# Designing a minibinder against a lachrymatory-factor synthase-like protein

The chemical problem at this site was to cover a patch of leucine, isoleucine, methionine and aromatic side chains while accommodating the charges and backbone groups around it. Burying nonpolar surface is generally favorable, but a polar group that loses its water needs a new partner. The target was a lachrymatory-factor synthase-like protein from Cryptomeria japonica, and the binder was a helical protein of 71 residues. All structures and binding outcomes here were predicted by computer, not measured.

Target sequence: MDDQKKWHGCVKKSTKSSAHSIWKLSADFINVQKYAAHLIACEHVEGEINAVRCVRLCRGPELWAKEKLVAIDPLNYSYTYQVIDCNFGIEGYTATFNVHNPGDGDGEGNIEWRFEVDANKSCAEEELVMLISSKLEQMIHGLDEIATIHEP

Starting binder: SVEKKFDDFLKFIEKNIDKLSNKELISLFNDFFNYIFKSSSIKNREEFFASYDKHKDLFKKNPILRFQFML

Structure prediction before any mutation:
Amino acid sequence: MDDQKKWHGCVKKSTKSSAHSIWKLSADFINVQKYAAHLIACEHVEGEINAVRCVRLCRGPELWAKEKLVAIDPLNYSYTYQVIDCNFGIEGYTATFNVHNPGDGDGEGNIEWRFEVDANKSCAEEELVMLISSKLEQMIHGLDEIATIHEP
Amino acid sequence: SVEKKFDDFLKFIEKNIDKLSNKELISLFNDFFNYIFKSSSIKNREEFFASYDKHKDLFKKNPILRFQFML
Repeated sequence: MDDQKKWHGCVKKSTKSSAHSIWKLSADFINVQKYAAHLIACEHVEGEINAVRCVRLCRGPELWAKEKLVAIDPLNYSYTYQVIDCNFGIEGYTATFNVHNPGDGDGEGNIEWRFEVDANKSCAEEELVMLISSKLEQMIHGLDEIATIHEP
Repeated sequence: SVEKKFDDFLKFIEKNIDKLSNKELISLFNDFFNYIFKSSSIKNREEFFASYDKHKDLFKKNPILRFQFML
């Protein structure tokens, strides 16, 4: 069992799309490429589609990761996933996505996307946390843009 | 097109790679990817990712560049 030091990050963003619309898109776990322009493909490789134990293979031009859905709560618009295999040397990556209605303000939804990852001797903590956080921010932007268009 | 703009973006990065910090690279790619969703979608994914391959020597220079296409 791993006593590994963990690095953490959290991205919080308001959205113009409703929490429900964001959830419908994000809960489709094996189709993350719809809002992640940096990926060539995402493929279902194991488990029941979009259910606990579902594994998606996310591929960019050179790098890939297999990500497992470890928990999903449709009533609270939340899911947790882990990178279980990859070719770029990160370990212990776990992330939790949540979207909720803010109650007040101009936005329709509030996304909170948290992660942890094992400390890595090959990179600075601030750089890795910033890199991961920027990718999550990009995907939130994509979710909001795509969810708005999907509402004819 | 977004595909042409990606090639132009990579040419800009290539020209300036020696002057750009890792934080600046992350920010520039963040701006570019957000632009894609704001302006128009990718119409031809093969053409889009062909620009990555066309600029493969650039992506070998700094792992931060390769990581822009993951996660």

The binder's second helix lay along the target helix carrying M130, L131 and Q138. Its third helix met target I40, P61 and E62, while its fourth helix and terminal residue reached target L63, F88 and I132. Each variant was built on and compared with the template, the best design up to that point. Edits always refer to the binder.

## L71W

L71W made the modelled interaction much weaker. The terminal leucine had touched target I132. Tryptophan instead lay against target F88, I90 and Y93 and hydrogen bonded to H38 and E67. Binder N30 meanwhile lost target Q138, so accommodating the bulky, partly polar ring may have disturbed the wider interface.

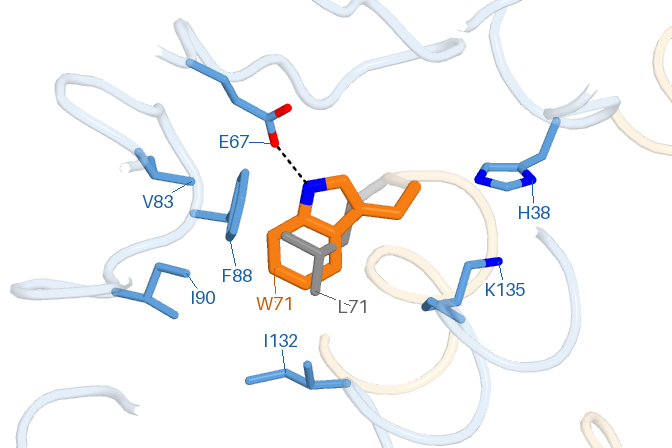
L71W beside target H38, E67, F88 and I132, with the old side chain gray, the new one orange and target residues blue. Each close-up shows one of several predicted models, with close polar atoms joined by dashes; the text counts only contacts that most of the models share.

## I42V and L71Q

Together, I42V and L71Q were predicted to be strongly deleterious. Binder loop residue 42 lost its marginal contact with target A37. Glutamine at the terminus left target I132 and, like tryptophan, hydrogen bonded to target H38 and E67. Those bonds may not have repaid the cost of burying an amide, although the valine could also have contributed.

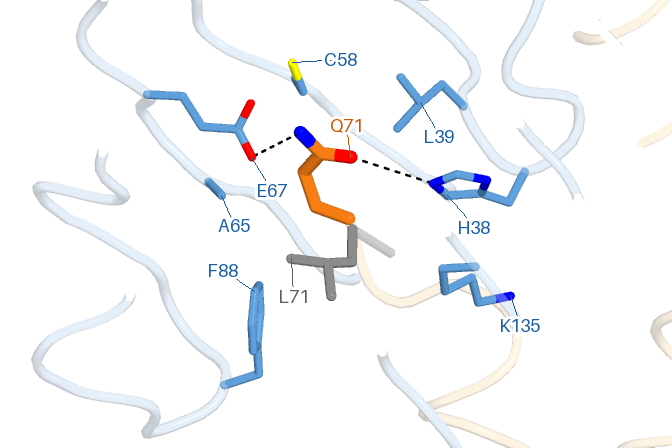
L71Q with target H38, L39, C58, A65 and E67.

## M70I

With M70I, the modelled interaction became stronger. In the fourth helix, isoleucine kept methionine's contacts with target L63, W64 and F88 but gave up C58, while binder R66 gained contact with target E62. A compact, branched side chain plausibly fitted this nonpolar patch with less loss of flexibility. This variant became the template.

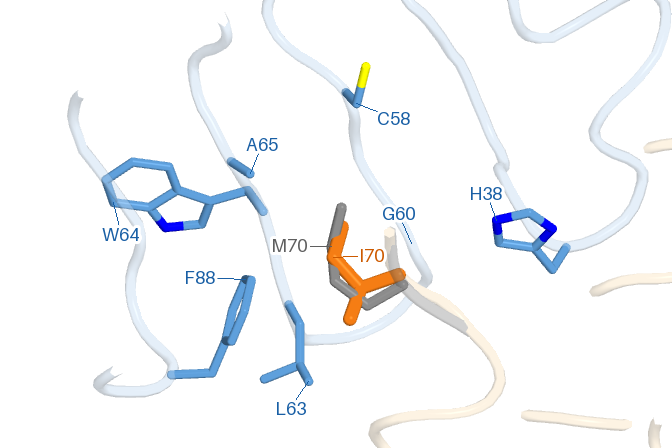
M70I with target C58, L63, W64 and F88.

## K23E

K23E was predicted to be neutral. Lysine and glutamate both rested against target M130 from the second helix, suggesting that this contact used the side chain's hydrocarbon portion and depended little on charge. The template kept lysine.

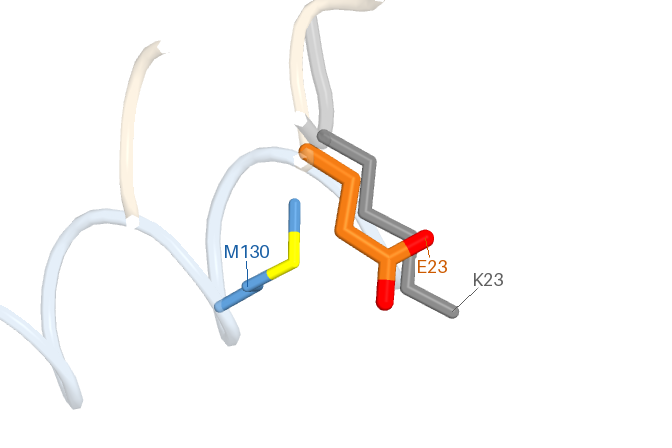
K23E next to target M130.

## F37Y and K38E

The pair F37Y and K38E strengthened the modelled interaction. At the end of the second helix, tyrosine retained ring contacts with target A37, H141 and G142 and added hydrogen bonds to the backbone of target Y35 and A37. Lysine had only grazed target H141 and E145, whereas glutamate settled against H141. Either edit could have supplied the gain, and both entered the template.

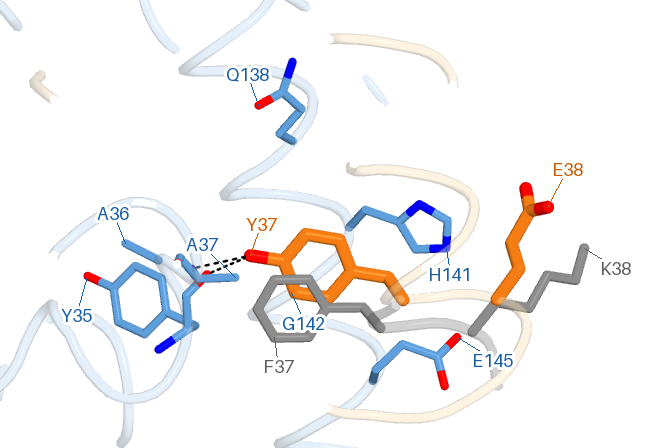
F37Y and K38E with target Y35, A37, H141, G142 and E145.

## R45Q and F69W

Combining R45Q with F69W left the modelled interaction far weaker. From the third helix, arginine had hydrogen bonded to the backbone of target L39 and I40; the shorter glutamine reached A37 and L39 instead. Tryptophan touched target H38 and P61 just as phenylalanine had, but binder F33 lost target A37 and H38. Reduced reach, added bulk or both may have unsettled this region.

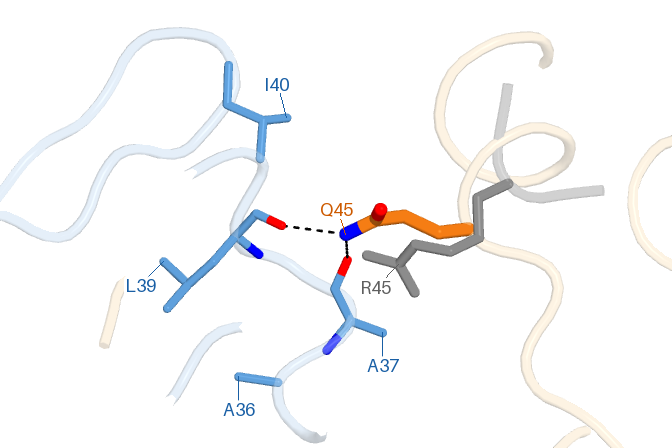
R45Q with target A37, L39 and I40, the old binder superimposed on the new pose.

## N30E and Y52K

N30E with Y52K was predicted to be highly deleterious. In the second helix, asparagine had hydrogen bonded to target E137 and Q138. Glutamate bonded to target S134 instead and brought a negative charge near E137, a likely source of repulsion. In the third helix, lysine replaced tyrosine's hydrogen bond to target E62 with a salt bridge, which did not rescue the pair.

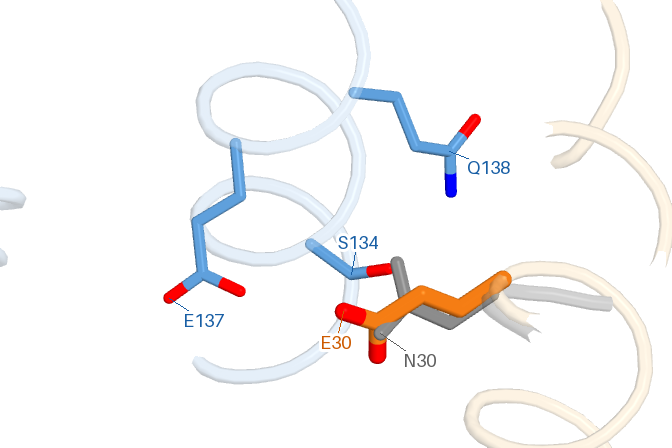
N30E with target S134, E137 and Q138.

## N22S, F33R, E38Q and Y52R

The combination of N22S, F33R, E38Q and Y52R was predicted to be severely deleterious, and the binder could not be placed reliably. In the template, these positions had met target E127, the A37/H38/Q138 patch, H141 and P61/E62, respectively. Exchanging two interface rings for charged side chains may have been costly, but there were no trustworthy new contacts to support that explanation.

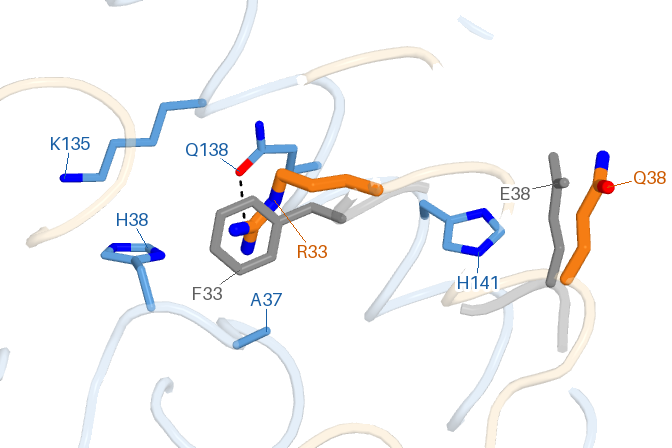
F33R and E38Q with target A37, H38, Q138 and H141.

## K23L, F67L, Q68L and L71F

Introducing K23L, F67L, Q68L and L71F gave a stronger modelled interaction. Binder L23 added target E127 to its contacts with E126 and M130. In the fourth helix, L67 kept target F88 and L131 while releasing L63, and L68 gained L131 while preserving the backbone hydrogen bond to target K135. Terminal residue 71, previously against target F88 and I90, now spanned F88, Y93, I132 and K135.

Better nonpolar coverage was a plausible cause, though no edit could be credited individually. All four were carried into the template.

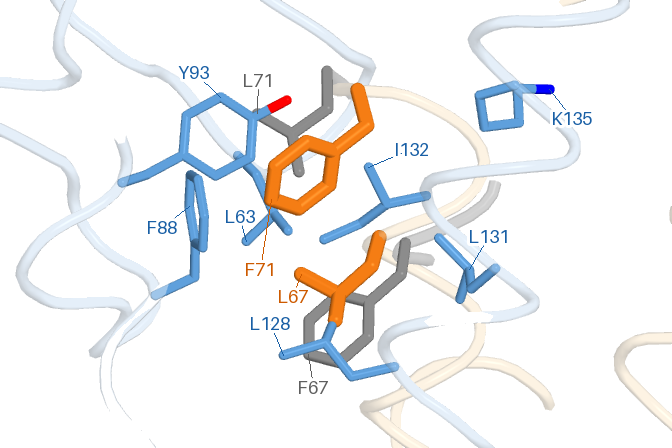
L71F and F67L with target F88, Y93, L131, I132 and K135.

## Y37R, F49L, L67S and I70L

The modelled interaction weakened sharply with Y37R, F49L, L67S and I70L. Arginine lost tyrosine's hydrogen bonds to target A37 and H38, while binder L49 still touched target I40 and P61. Both S67 and L70 in the binder lost target F88, and L70 also left C58, R59 and W64. Uncovering that patch probably mattered, but the effects were not separable.

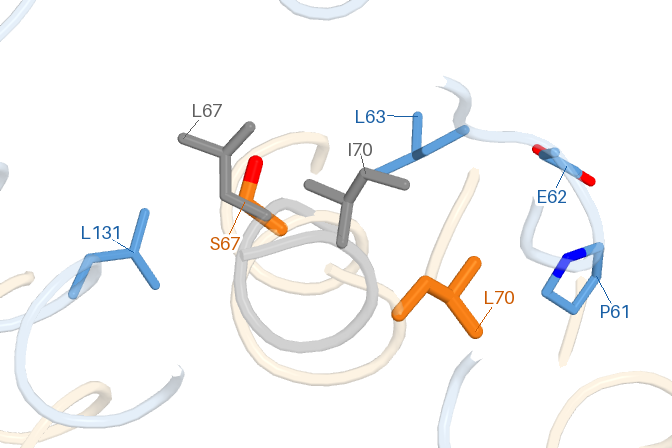
I70L and L67S with target P61, L63 and L131, the old binder overlaid on the new pose.

## Y37F

On its own, the reversion Y37F was predicted to be deleterious. Tyrosine had hydrogen bonded to target H38 and the A37 backbone while touching A36, Q138 and G142. Phenylalanine kept only its contact with target A37. This isolated the hydroxyl's contribution and suggested that it also held the ring in position. The template retained tyrosine.

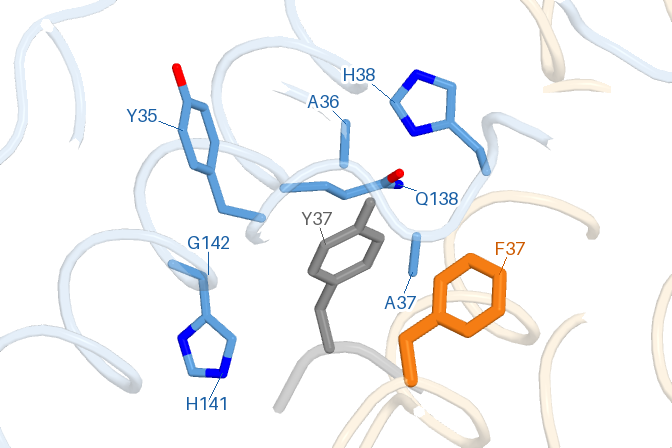
Y37F with target A36, A37, H38, Q138 and G142.

## R66H

R66H greatly weakened the modelled interaction. From the fourth helix, arginine had formed a salt bridge with target E62 and leaned on L63. Histidine kept the L63 contact but offered E62 only a hydrogen bond. Being shorter and mostly uncharged, it was probably a poorer partner for the carboxylate.

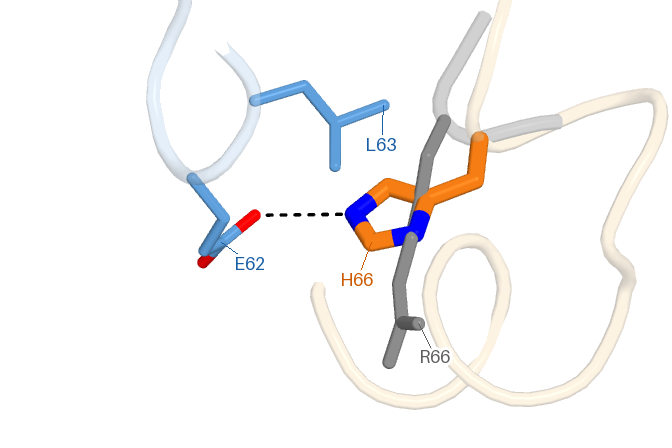
R66H with target E62 and L63.

## N22K, I42A, L67I and F71Y

A much weaker modelled interaction followed N22K, I42A, L67I and F71Y, and the binder shifted on the target. Binder K22 stayed by target E127 and added a hydrogen bond to the S122 backbone, A42 remained peripheral, and I67 traded target F88 for L63. Tyrosine left target F88, Y93 and I132 and hydrogen bonded to target E67. This echoed tryptophan and glutamine at position 71, hinting that a polar group drew the terminus into a less favorable arrangement.

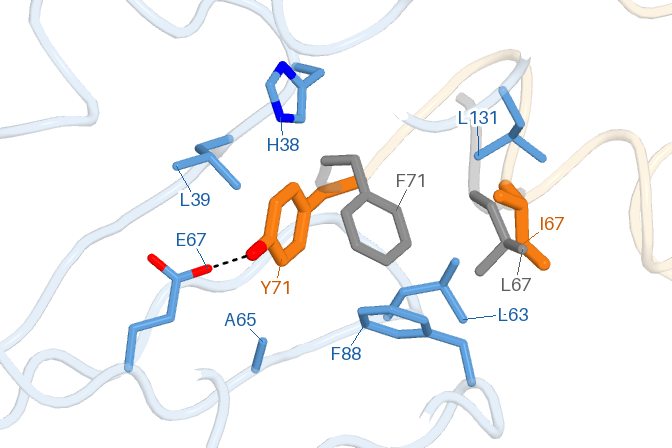
F71Y and L67I with target H38, L63, E67, F88 and L131, the old binder superimposed on the new pose.

## I42V and L67F

Pairing I42V with L67F was predicted to be strongly deleterious. Valine again lost the slight contact with target A37. Phenylalanine kept target F88 and L131 and added L63 and L128, yet binder N30 and N34 lost their hydrogen bonds to target Q138. The local contacts did not explain the decline; crowding was possible, as was an effect of the valine.

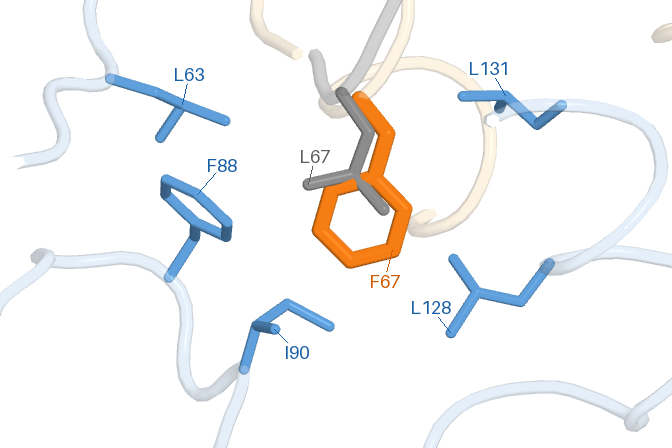
L67F with target L63, F88, L128 and L131.

## E38L and Y52L

With E38L and Y52L, the modelled interaction was far weaker. Binder L38 made no lasting contact where glutamate had met target H141. Binder L52 only brushed target P61 and lost tyrosine's hydrogen bond to E62. Added hydrophobicity apparently offered little where the side chains no longer engaged their partners.

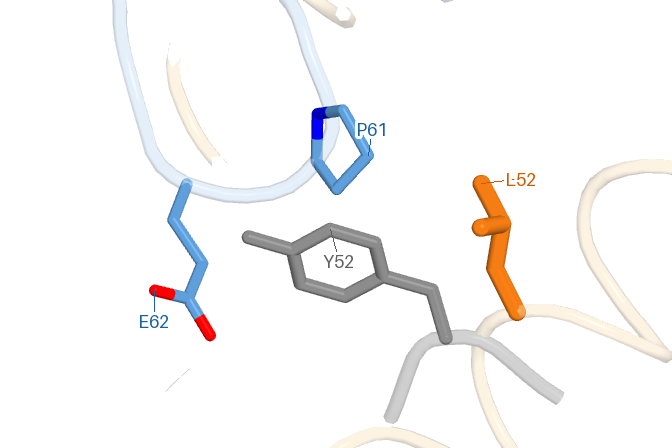
Y52L with target P61 and E62.

## N30S and R66Q

N30S together with R66Q weakened the modelled interaction. Serine was apparently too short to keep asparagine's hydrogen bonds to target S134 and Q138. Glutamine still touched target E62 and L63 but could not form a salt bridge. As with histidine, this suggested a role for charge at position 66, though the milder decline here implied that shape also mattered.

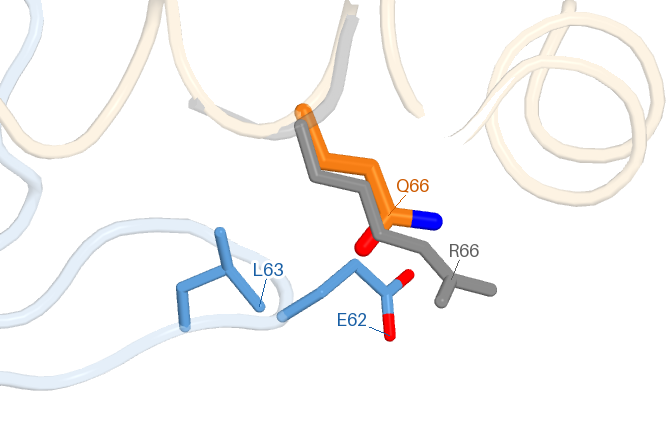
R66Q with target E62 and L63.

## The final design

The best design overall carried K23L, F37Y, K38E, F67L, Q68L, M70I and L71F. Its modelled interaction was far stronger than that of the starting binder, and its interface was predicted with confidence.

Final binder: SVEKKFDDFLKFIEKNIDKLSNLELISLFNDFFNYIYESSSIKNREEFFASYDKHKDLFKKNPILRLLFIF

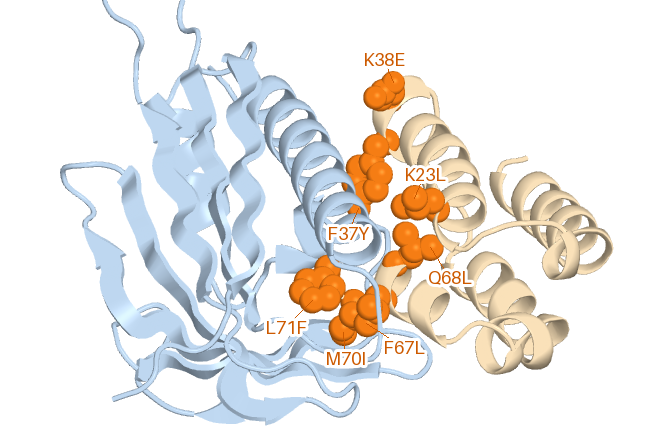
The final complex, with the target pale blue, the binder pale orange and side chains that differ from the start as orange spheres.

## What this target wants from a binder

The predictions favored nonpolar side chains of suitable shape around target L63, F88, L131 and I132. Isoleucine at binder position 70 was supported by a single edit, while leucines at 67 and 68 and phenylalanine at 71 were favored as a group with leucine at 23. Binder I26, F33, F49 and F69 provided the surrounding nonpolar contacts.

Around that core, the predictions favored precisely placed polar groups. Single edits supported binder Y37, whose hydroxyl met target A37 and H38, and binder R66 opposite target E62. Less direct evidence favored keeping binder N30 near target S134 and Q138, E38 against H141, R45 along the backbone of L39 and I40, and Y52 against P61 and E62.

The predictions argued against hydrogen-bonding side chains at position 71, a negative charge beside target E137, and replacements that broke these polar links. Extra contacts alone did not ensure stronger predicted binding.